# Fitting a nanobody to UPF0102 protein A2991_04220

A surface that mixes charged, polar and greasy side chains poses a problem of trade-offs: burying hydrocarbon pays, but stripping water from a polar group costs energy unless a new partner takes its place. Here that surface belongs to UPF0102 protein A2991_04220 from Candidatus Terrybacteria, and the binder is a nanobody (VHH). All structures and outcomes below come from computational predictions assessed at the interface, not from measurements.

Target sequence: MGKQELGKKGEELAEAYLRNRGCRILARNWSFRSVKSGKLLGEVDLIAQRGGDTIFVEVKAGRRSEAAFRPEIHVSRAKLQKIRQTAQRWLAIQGRSDTPWQVDVIAIDFFKESDPPRLRHIPRVVIE

Starting nanobody: QVQLQESGGGLVQSGGSLRLSCAASRNISDFLYFGWYRQAPGNQRELVASIFGNVLKIYVDSVKGRFTISRDIAENTVYLQMNSLNPEDTAVYYCKGMDFVGGSDKTYWGKGTQVTVSS

Predicted complex (target, then binder):
């Protein structure tokens, strides 16, 4: 399974997980670009709604050889800043800038076919 | 307490088909993962097919193209359709369900159903 296919499967599992937890999916792979240059300014893997909260989700998918190995989930400060900027832009477009929102990370590890994938969910990721 | 119960096993000739069912005592939409496993005498229990949500299906190489795993929410049942059976498929087949509530991997197994494929 290639990197692009792995990421797509990871996003599908994250969506299924979120729906199972009472979320409604508002957008997938949302991005915005500079009107003038076409430069990608921000992107987010999933946008979900749970009650009054809007949840912006970064999905990390990877293949692991050992189920017992649990690497730390890492999302750089720069990546988190871009996700937050993307979230603020999306909220502004929707007229929802003053509503509650958060950034979550969902990490999915794929193993051998003999093992189920592992899913870890980190809600409300903060930048220190 | 969750109970899983398999059915649909039996004796079938080589080349034949069977459909296994796994009924749950709780709504199957509460589980993110279901898997079918099998165990022949003298061997360890091995994965055959699994389904994660309604979107990711995984099959071991020996059954690809012949077996299909599916969920039916209306019947509250997980199925394994087995086509083009051969004697090497003879085993006790088990249903496994997992939920991920609270970060705990709670696992449930059925009692198994025998599949015997004659040559």

Numbering runs sequentially along each chain rather than following an antibody scheme. Replacements are always in the binder, and each candidate is made from the best design so far. The starting design has no reliably modelled placement on the target.

## 1. F52L/L56Y

Relative to the starting design, F52L/L56Y is predicted to make a poorer binder. Both positions lie in CDR2, where one aromatic ring is removed and another added. Neither design docks reliably, so contacts cannot explain the decline.

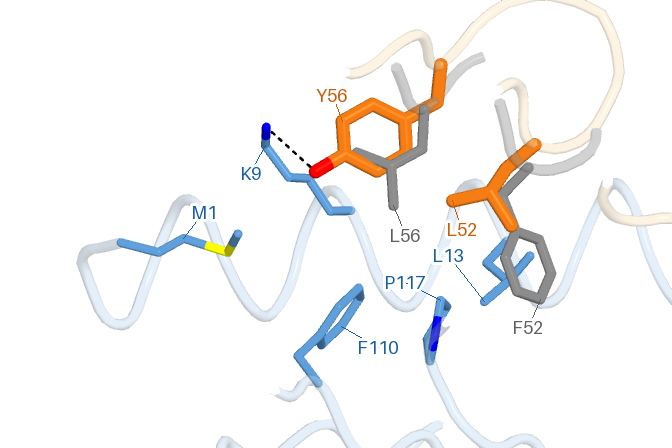
F52L/L56Y with target K9, L13, F110 and P117, showing old side chains in gray, new ones in orange and target residues in blue. In every panel, a dashed line is a polar contact in that particular model; the description keeps to bonds found in a majority of the models.

## 2. Y33I/F100Y

The predicted affinity of Y33I/F100Y comes out behind that of the starting design. CDR1 trades a phenol ring for a branched aliphatic group, while CDR3 gains a hydroxyl. The binding mode remains undefined.

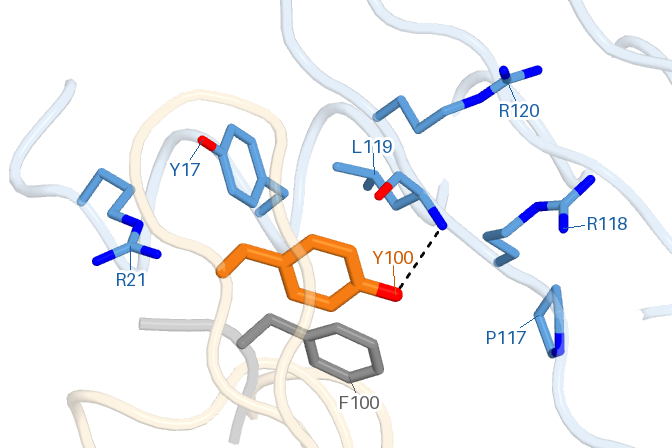
F100Y with target Y17, R21 and P117 to R120.

## 3. F52M/I58F

Against the target, F52M/I58F is expected to perform about on a par with the starting design. These CDR2 replacements keep both positions hydrophobic and yield no dependable contacts. The starting design stays.

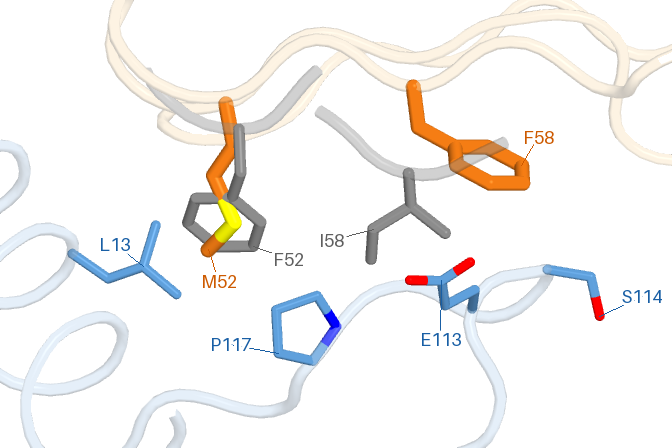
F52M/I58F with target L13, E113, S114 and P117.

## 4. L32H/F100Y

For L32H/F100Y, the prediction is likely looser binding than the starting design. A polar ring replaces a CDR1 leucine, alongside the CDR3 tyrosine tried earlier. Again, no trustworthy complex is available to explain the result.

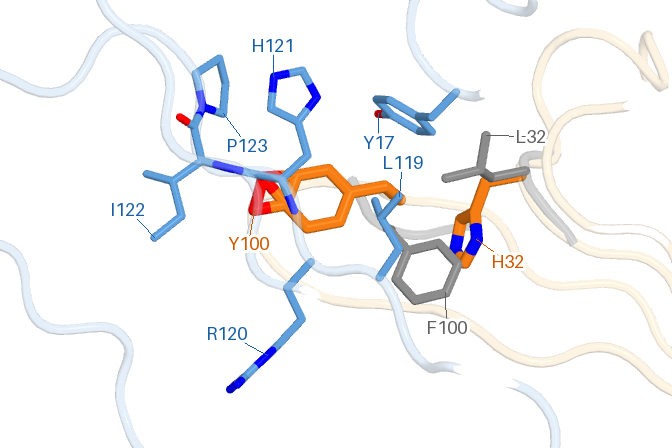
L32H/F100Y with target Y17 and L119 to P123, the old binder superimposed on the new pose.

## 5. I58Y/F100Y

I58Y/F100Y may render the binder more potent than the starting design, according to the prediction. A defined complex now appears. In CDR2, Y58 rests against target loop residue E113. In CDR3, Y100 hydrogen-bonds to the backbone of target P117 and lies against R118 and L119.

Tyrosine offers both a broad face and a hydrogen-bonding tip, which plausibly suits these partly polar patches. F100Y fared worse with other partners, so the credit belongs to the pair, and both replacements are carried forward.

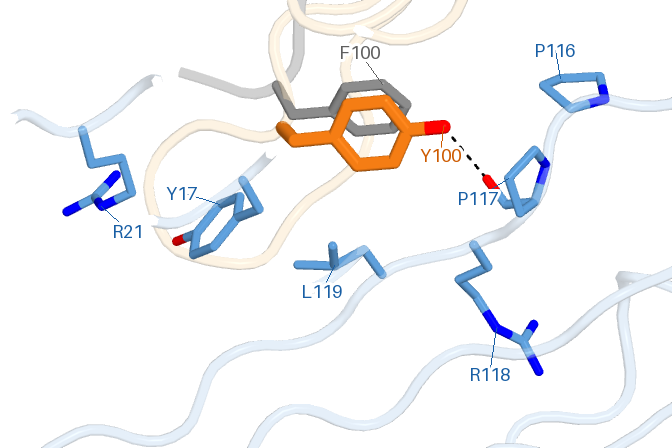
F100Y with target Y17, R21 and P116 to L119.

## 6. Y33M/G103Y

Relative to the best design so far, Y33M/G103Y makes a much poorer binder in the model. Beforehand, Y33 in CDR1 leans on target P116, and G103 in CDR3 grazes target strand residues L119, R120 and H121. Afterwards, the placement is unreliable. Losing a ring-to-proline contact or crowding the strand could each be responsible.

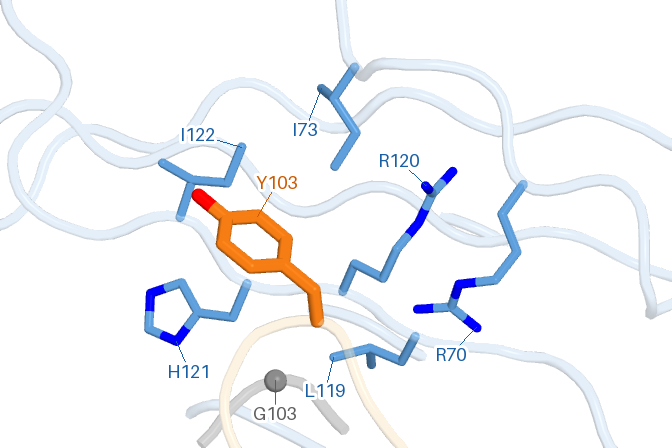
G103Y with target R70, I73 and L119 to I122, the variant superimposed on the earlier design's pose.

## 7. L32G/F52Y

The computed affinity of L32G/F52Y falls far behind the best design so far. Binder L32 had covered target helix residues Y17 and N20, and binder F52 had touched target L13 and P117. The variant no longer docks convincingly. Glycine removes a packing side chain, while tyrosine may push a hydroxyl into a nonpolar patch.

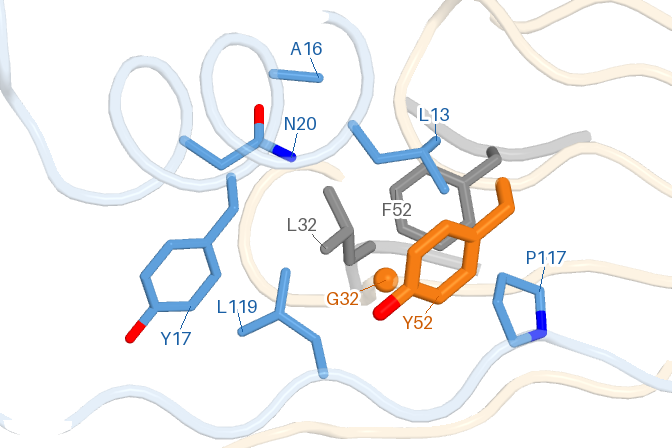
L32G/F52Y with target L13, A16, Y17, N20, P117 and L119.

## 8. Y33Q/V55L

Y33Q/V55L is predicted to perform far worse than the best design so far, and its position on the target becomes uncertain. V55 in CDR2 had no consistent contact, whereas binder Y33 had met target P116. Isoleucine, methionine and glutamine at 33 have all accompanied declines, suggesting that the ring matters, although none was tried alone.

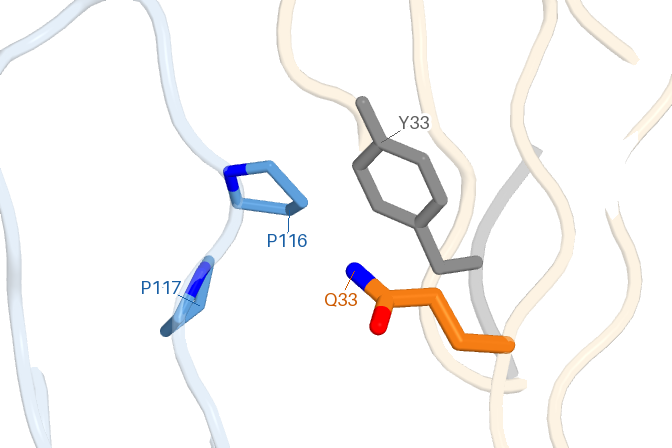
Y33Q with target P116 and P117.

## 9. D30E/Y100W

For D30E/Y100W, the modelled binding is likely looser than that of the best design so far. The longer CDR1 acid brushes target R21 as well as N20, without forming a salt bridge. Binder W100 loses the tyrosine's hydrogen bond to the target P117 backbone and only skims R21, P117, R118 and L119. The larger ring apparently fits less closely.

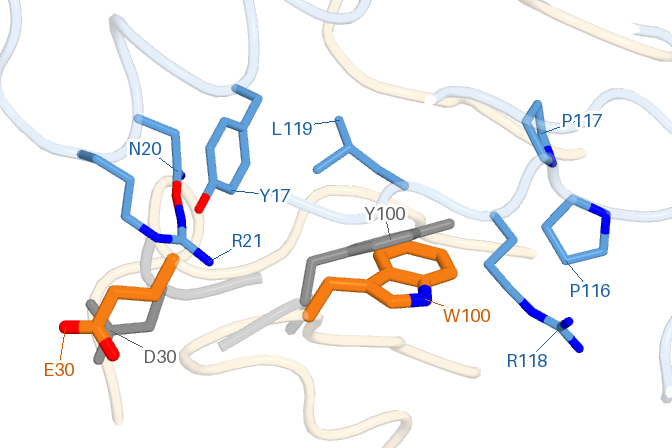
D30E/Y100W with target Y17, N20, R21 and P116 to L119.

## 10. V101S/G102I

V101S/G102I may leave the binder about as potent as the best design so far, by prediction. In CDR3, serine grazes target R21 just as valine did, and isoleucine reaches target H121 where glycine had no lasting contact. The extra contact brings no net gain, and neither replacement is kept.

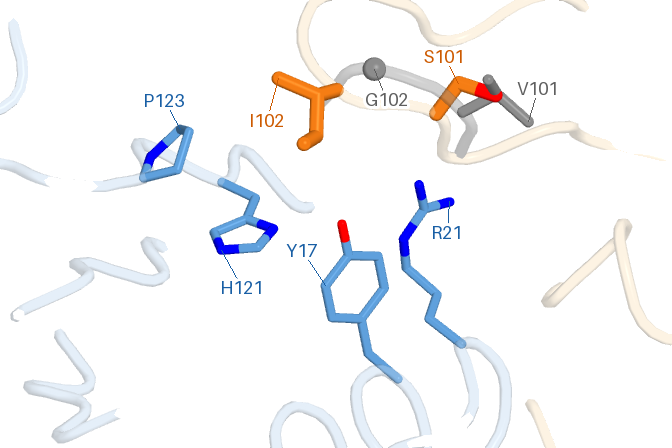
V101S/G102I with target Y17, R21, H121 and P123.

## 11. S29D/G53L

Relative to the best design so far, S29D/G53L is predicted to make a much better binder. In CDR2, G53 had no stable contact, but L53 nestles against target L13, A16 and Y17, a hydrophobic stripe along the helix. In CDR1, position 29 gives up its backbone hydrogen bond to target N20 and now only brushes it.

The binder also shifts. Its F52 gains target P116, its V55 gains L13 and its L56 gains K9. Meanwhile, binder L32, M98 and Y100 lose contact with target N20, P116 and L119, respectively. Covering the stripe is the likeliest source of the gain, though the leucine is not tested alone. Both replacements are carried forward.

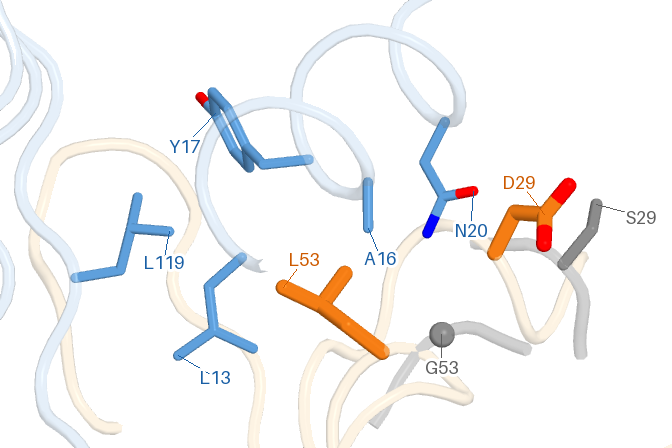
S29D/G53L with target L13, A16, Y17, N20 and L119.

## 12. L32F/L56T

The expected affinity of L32F/L56T comes out far behind the best design so far. Binder L32 had rested on target Y17, while binder L56 had spanned target K9, L13 and P117. No reliable complex remains. Threonine may be too short and polar for that span, or phenylalanine too bulky beside the helix.

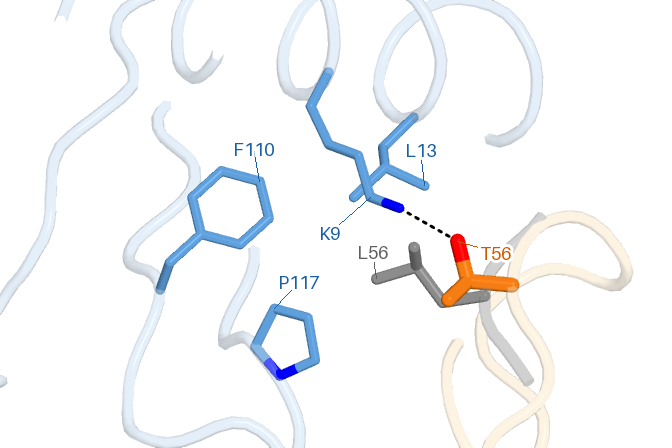
L56T with target K9, L13, F110 and P117.

## 13. L53M/D105W

In the model, L53M/D105W performs worse than the best design so far. Binder M53 keeps the leucine's partners, target L13, A16 and Y17. In CDR3, D105 gives up a salt bridge with target R70, and W105 instead lies against target L119 and hydrogen-bonds to its backbone. Binder Y100 gains contact with target Y17 and a backbone hydrogen bond to R21. These additions may not repay the lost ion pair or methionine's greater flexibility.

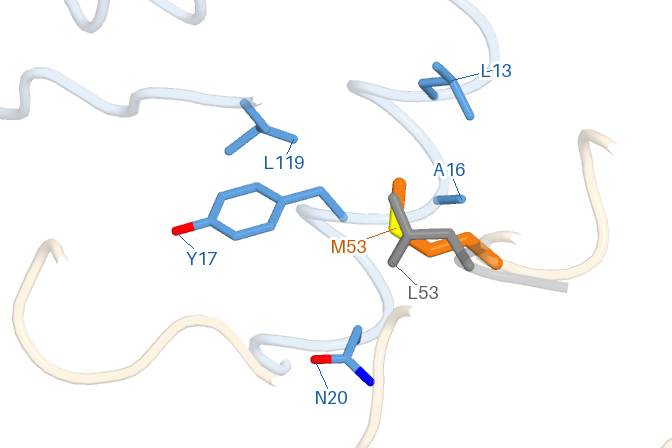
L53M with target L13, A16, Y17, N20 and L119.

## 14. L53E/V55A

For L53E/V55A, the computed result is likely looser binding than the best design so far. The binder adopts a different pose, with E53 leaving the helix stripe for a salt bridge with target R118. Binder A55 loses the valine's contacts with target E12 and L13. A carboxylate is costly to bury against hydrocarbon, which may explain the move.

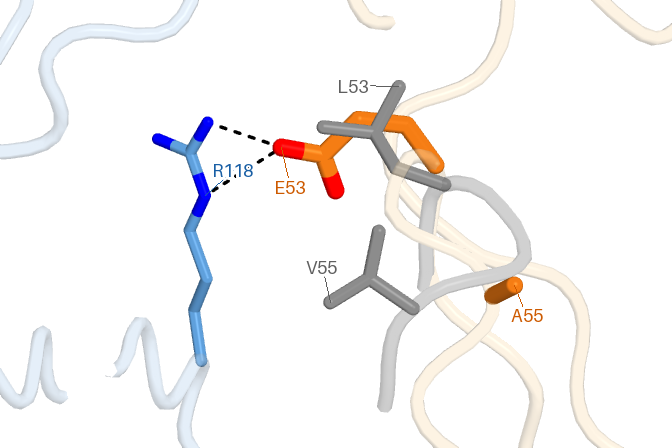
L53E/V55A with target R118, the old binder superimposed on the new pose.

## 15. D30N/K106Y

D30N/K106Y may render the binder more potent than the best design so far, the model suggests. Binder D30 had no persistent contact, whereas N30 sits against target R21 and makes a backbone hydrogen bond to it. Position 106 in CDR3 has no consistent partner as either lysine or tyrosine.

Binder Y100 also gains contact with target Y17 and a backbone hydrogen bond to R21. The neutral amide may let CDR1 settle closer, but the same Y100 contacts appeared in candidate 13, so they do not guarantee a gain. Both replacements are carried forward.

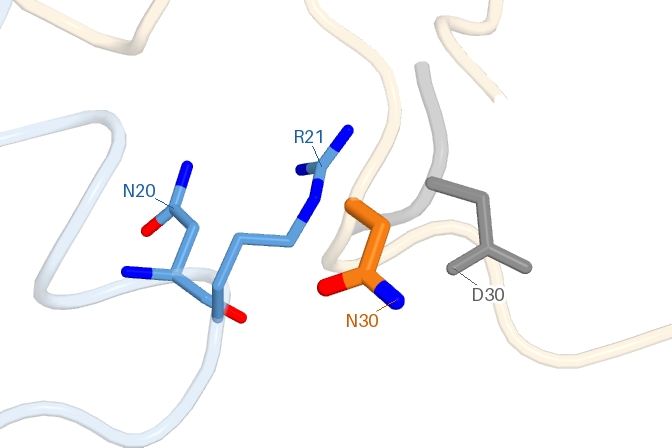
D30N with target N20 and R21.

## 16. Y58W/Y100H

Relative to the best design so far, Y58W/Y100H is expected to make a poorer binder. Binder W58 retains the tyrosine's contacts with target E113 and S114. Binder H100 keeps target Y17 and the backbone hydrogen bond to R21, but loses the packing against R120 and H121 and the hydrogen bond to the H121 backbone. Histidine seems too short to link helix and strand.

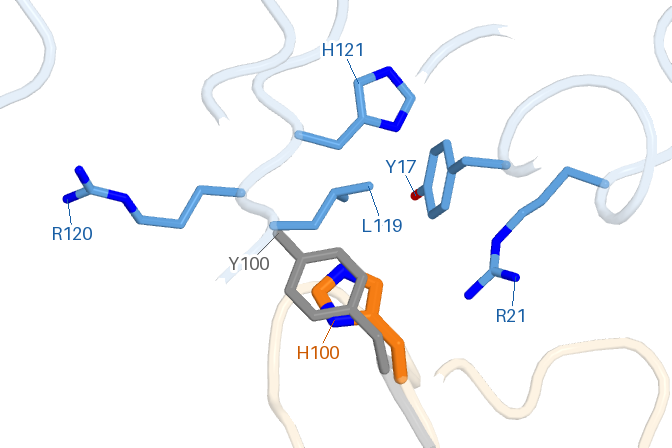
Y100H with target Y17, R21 and L119 to H121.

## 17. L32R/L56Y

The predicted affinity of L32R/L56Y lands far behind the best design so far. Binder R32 gives up target Y17 and hydrogen-bonds to the L119 backbone. Binder Y56 keeps target L13 and P117 but exchanges K9 for F110. Although binder V55 gains target A16, binder L53 loses it, and binder N30 loses both interactions with target R21. The larger side chains probably disturb the fit along the helix.

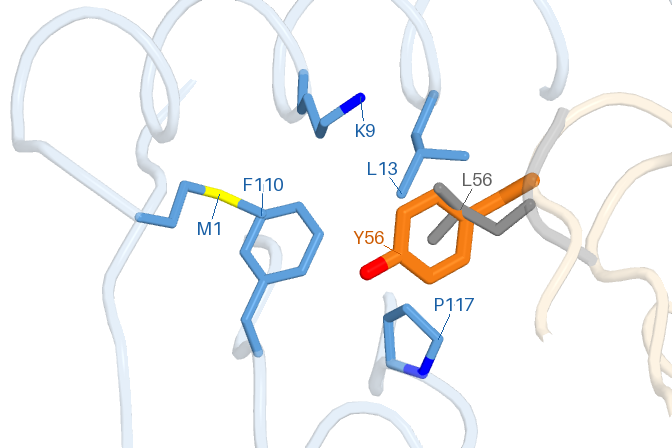
L56Y with target M1, K9, L13, F110 and P117.

## 18. L53Y/Y58V

Against the target, L53Y/Y58V is computed to perform far worse than the best design so far. Binder Y53 keeps target A16 and reaches N20, but abandons L13 and Y17. Binder V58 retains target E113 and loses S114. Binder M98 gains target P116, while binder N30, F52 and L56 stop packing against target R21, P116 and P117, respectively. An oversized ring at the helix and a shortened side chain at the loop may both contribute.

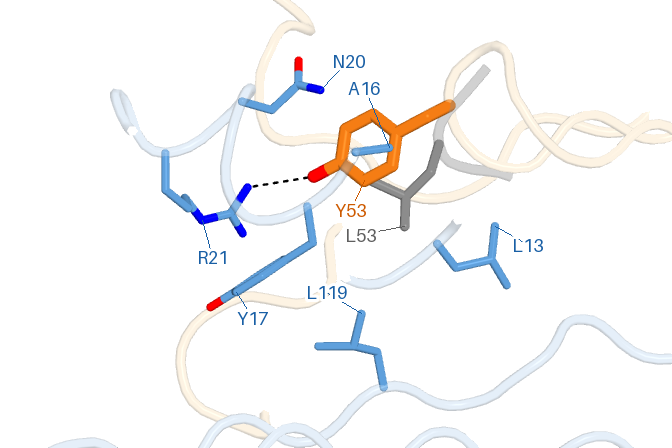
L53Y with target L13, A16, Y17, N20, R21 and L119.

## The resulting design

The best design overall is candidate 15, carrying S29D/D30N/G53L/I58Y/F100Y/K106Y. It is predicted to bind far better than the starting design, with a confidently modelled interface.

Final nanobody: QVQLQESGGGLVQSGGSLRLSCAASRNIDNFLYFGWYRQAPGNQRELVASIFLNVLKYYVDSVKGRFTISRDIAENTVYLQMNSLNPEDTAVYYCKGMDYVGGSDYTYWGKGTQVTVSS

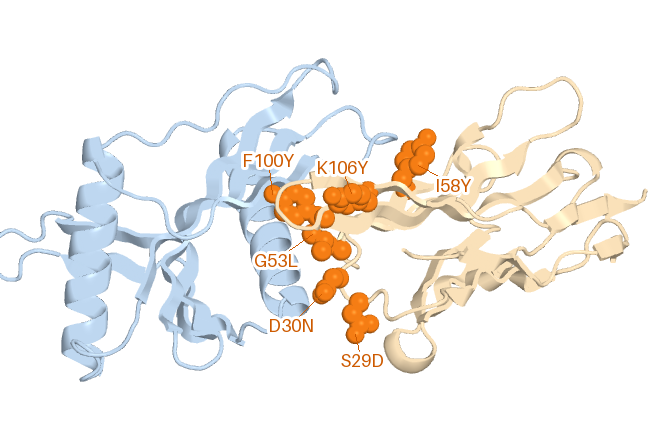
The whole final complex, with the target in pale blue, the binder in pale orange and side chains that differ from the start as orange spheres.

## What this target wants

The predictions favor medium-sized aliphatic side chains along the target helix. Binder L53 covers target L13, A16 and Y17, flanked by binder L32 on Y17, V55 on E12 and L13, and L56 on K9, L13 and P117.

At the target's loop, they favor aromatic rings: binder Y33 on P116, F52 across L13, P116 and P117, and Y58 on E113 and S114, with framework L47 also meeting S114. Binder Y100 links helix to strand by packing against target Y17, R120 and H121 and making hydrogen bonds with R21 and the H121 backbone. Binder N30 adds a neutral, polar contact at target R21.

The predictions disfavor charge or large rings at binder positions 32 and 53, shrinking 32, 55 or 56, a ring at 56, losing the ring at 33, and histidine or tryptophan at 100. Extra contacts alone are no assurance of improvement. Because every candidate changes two residues, each single-position preference remains an inference.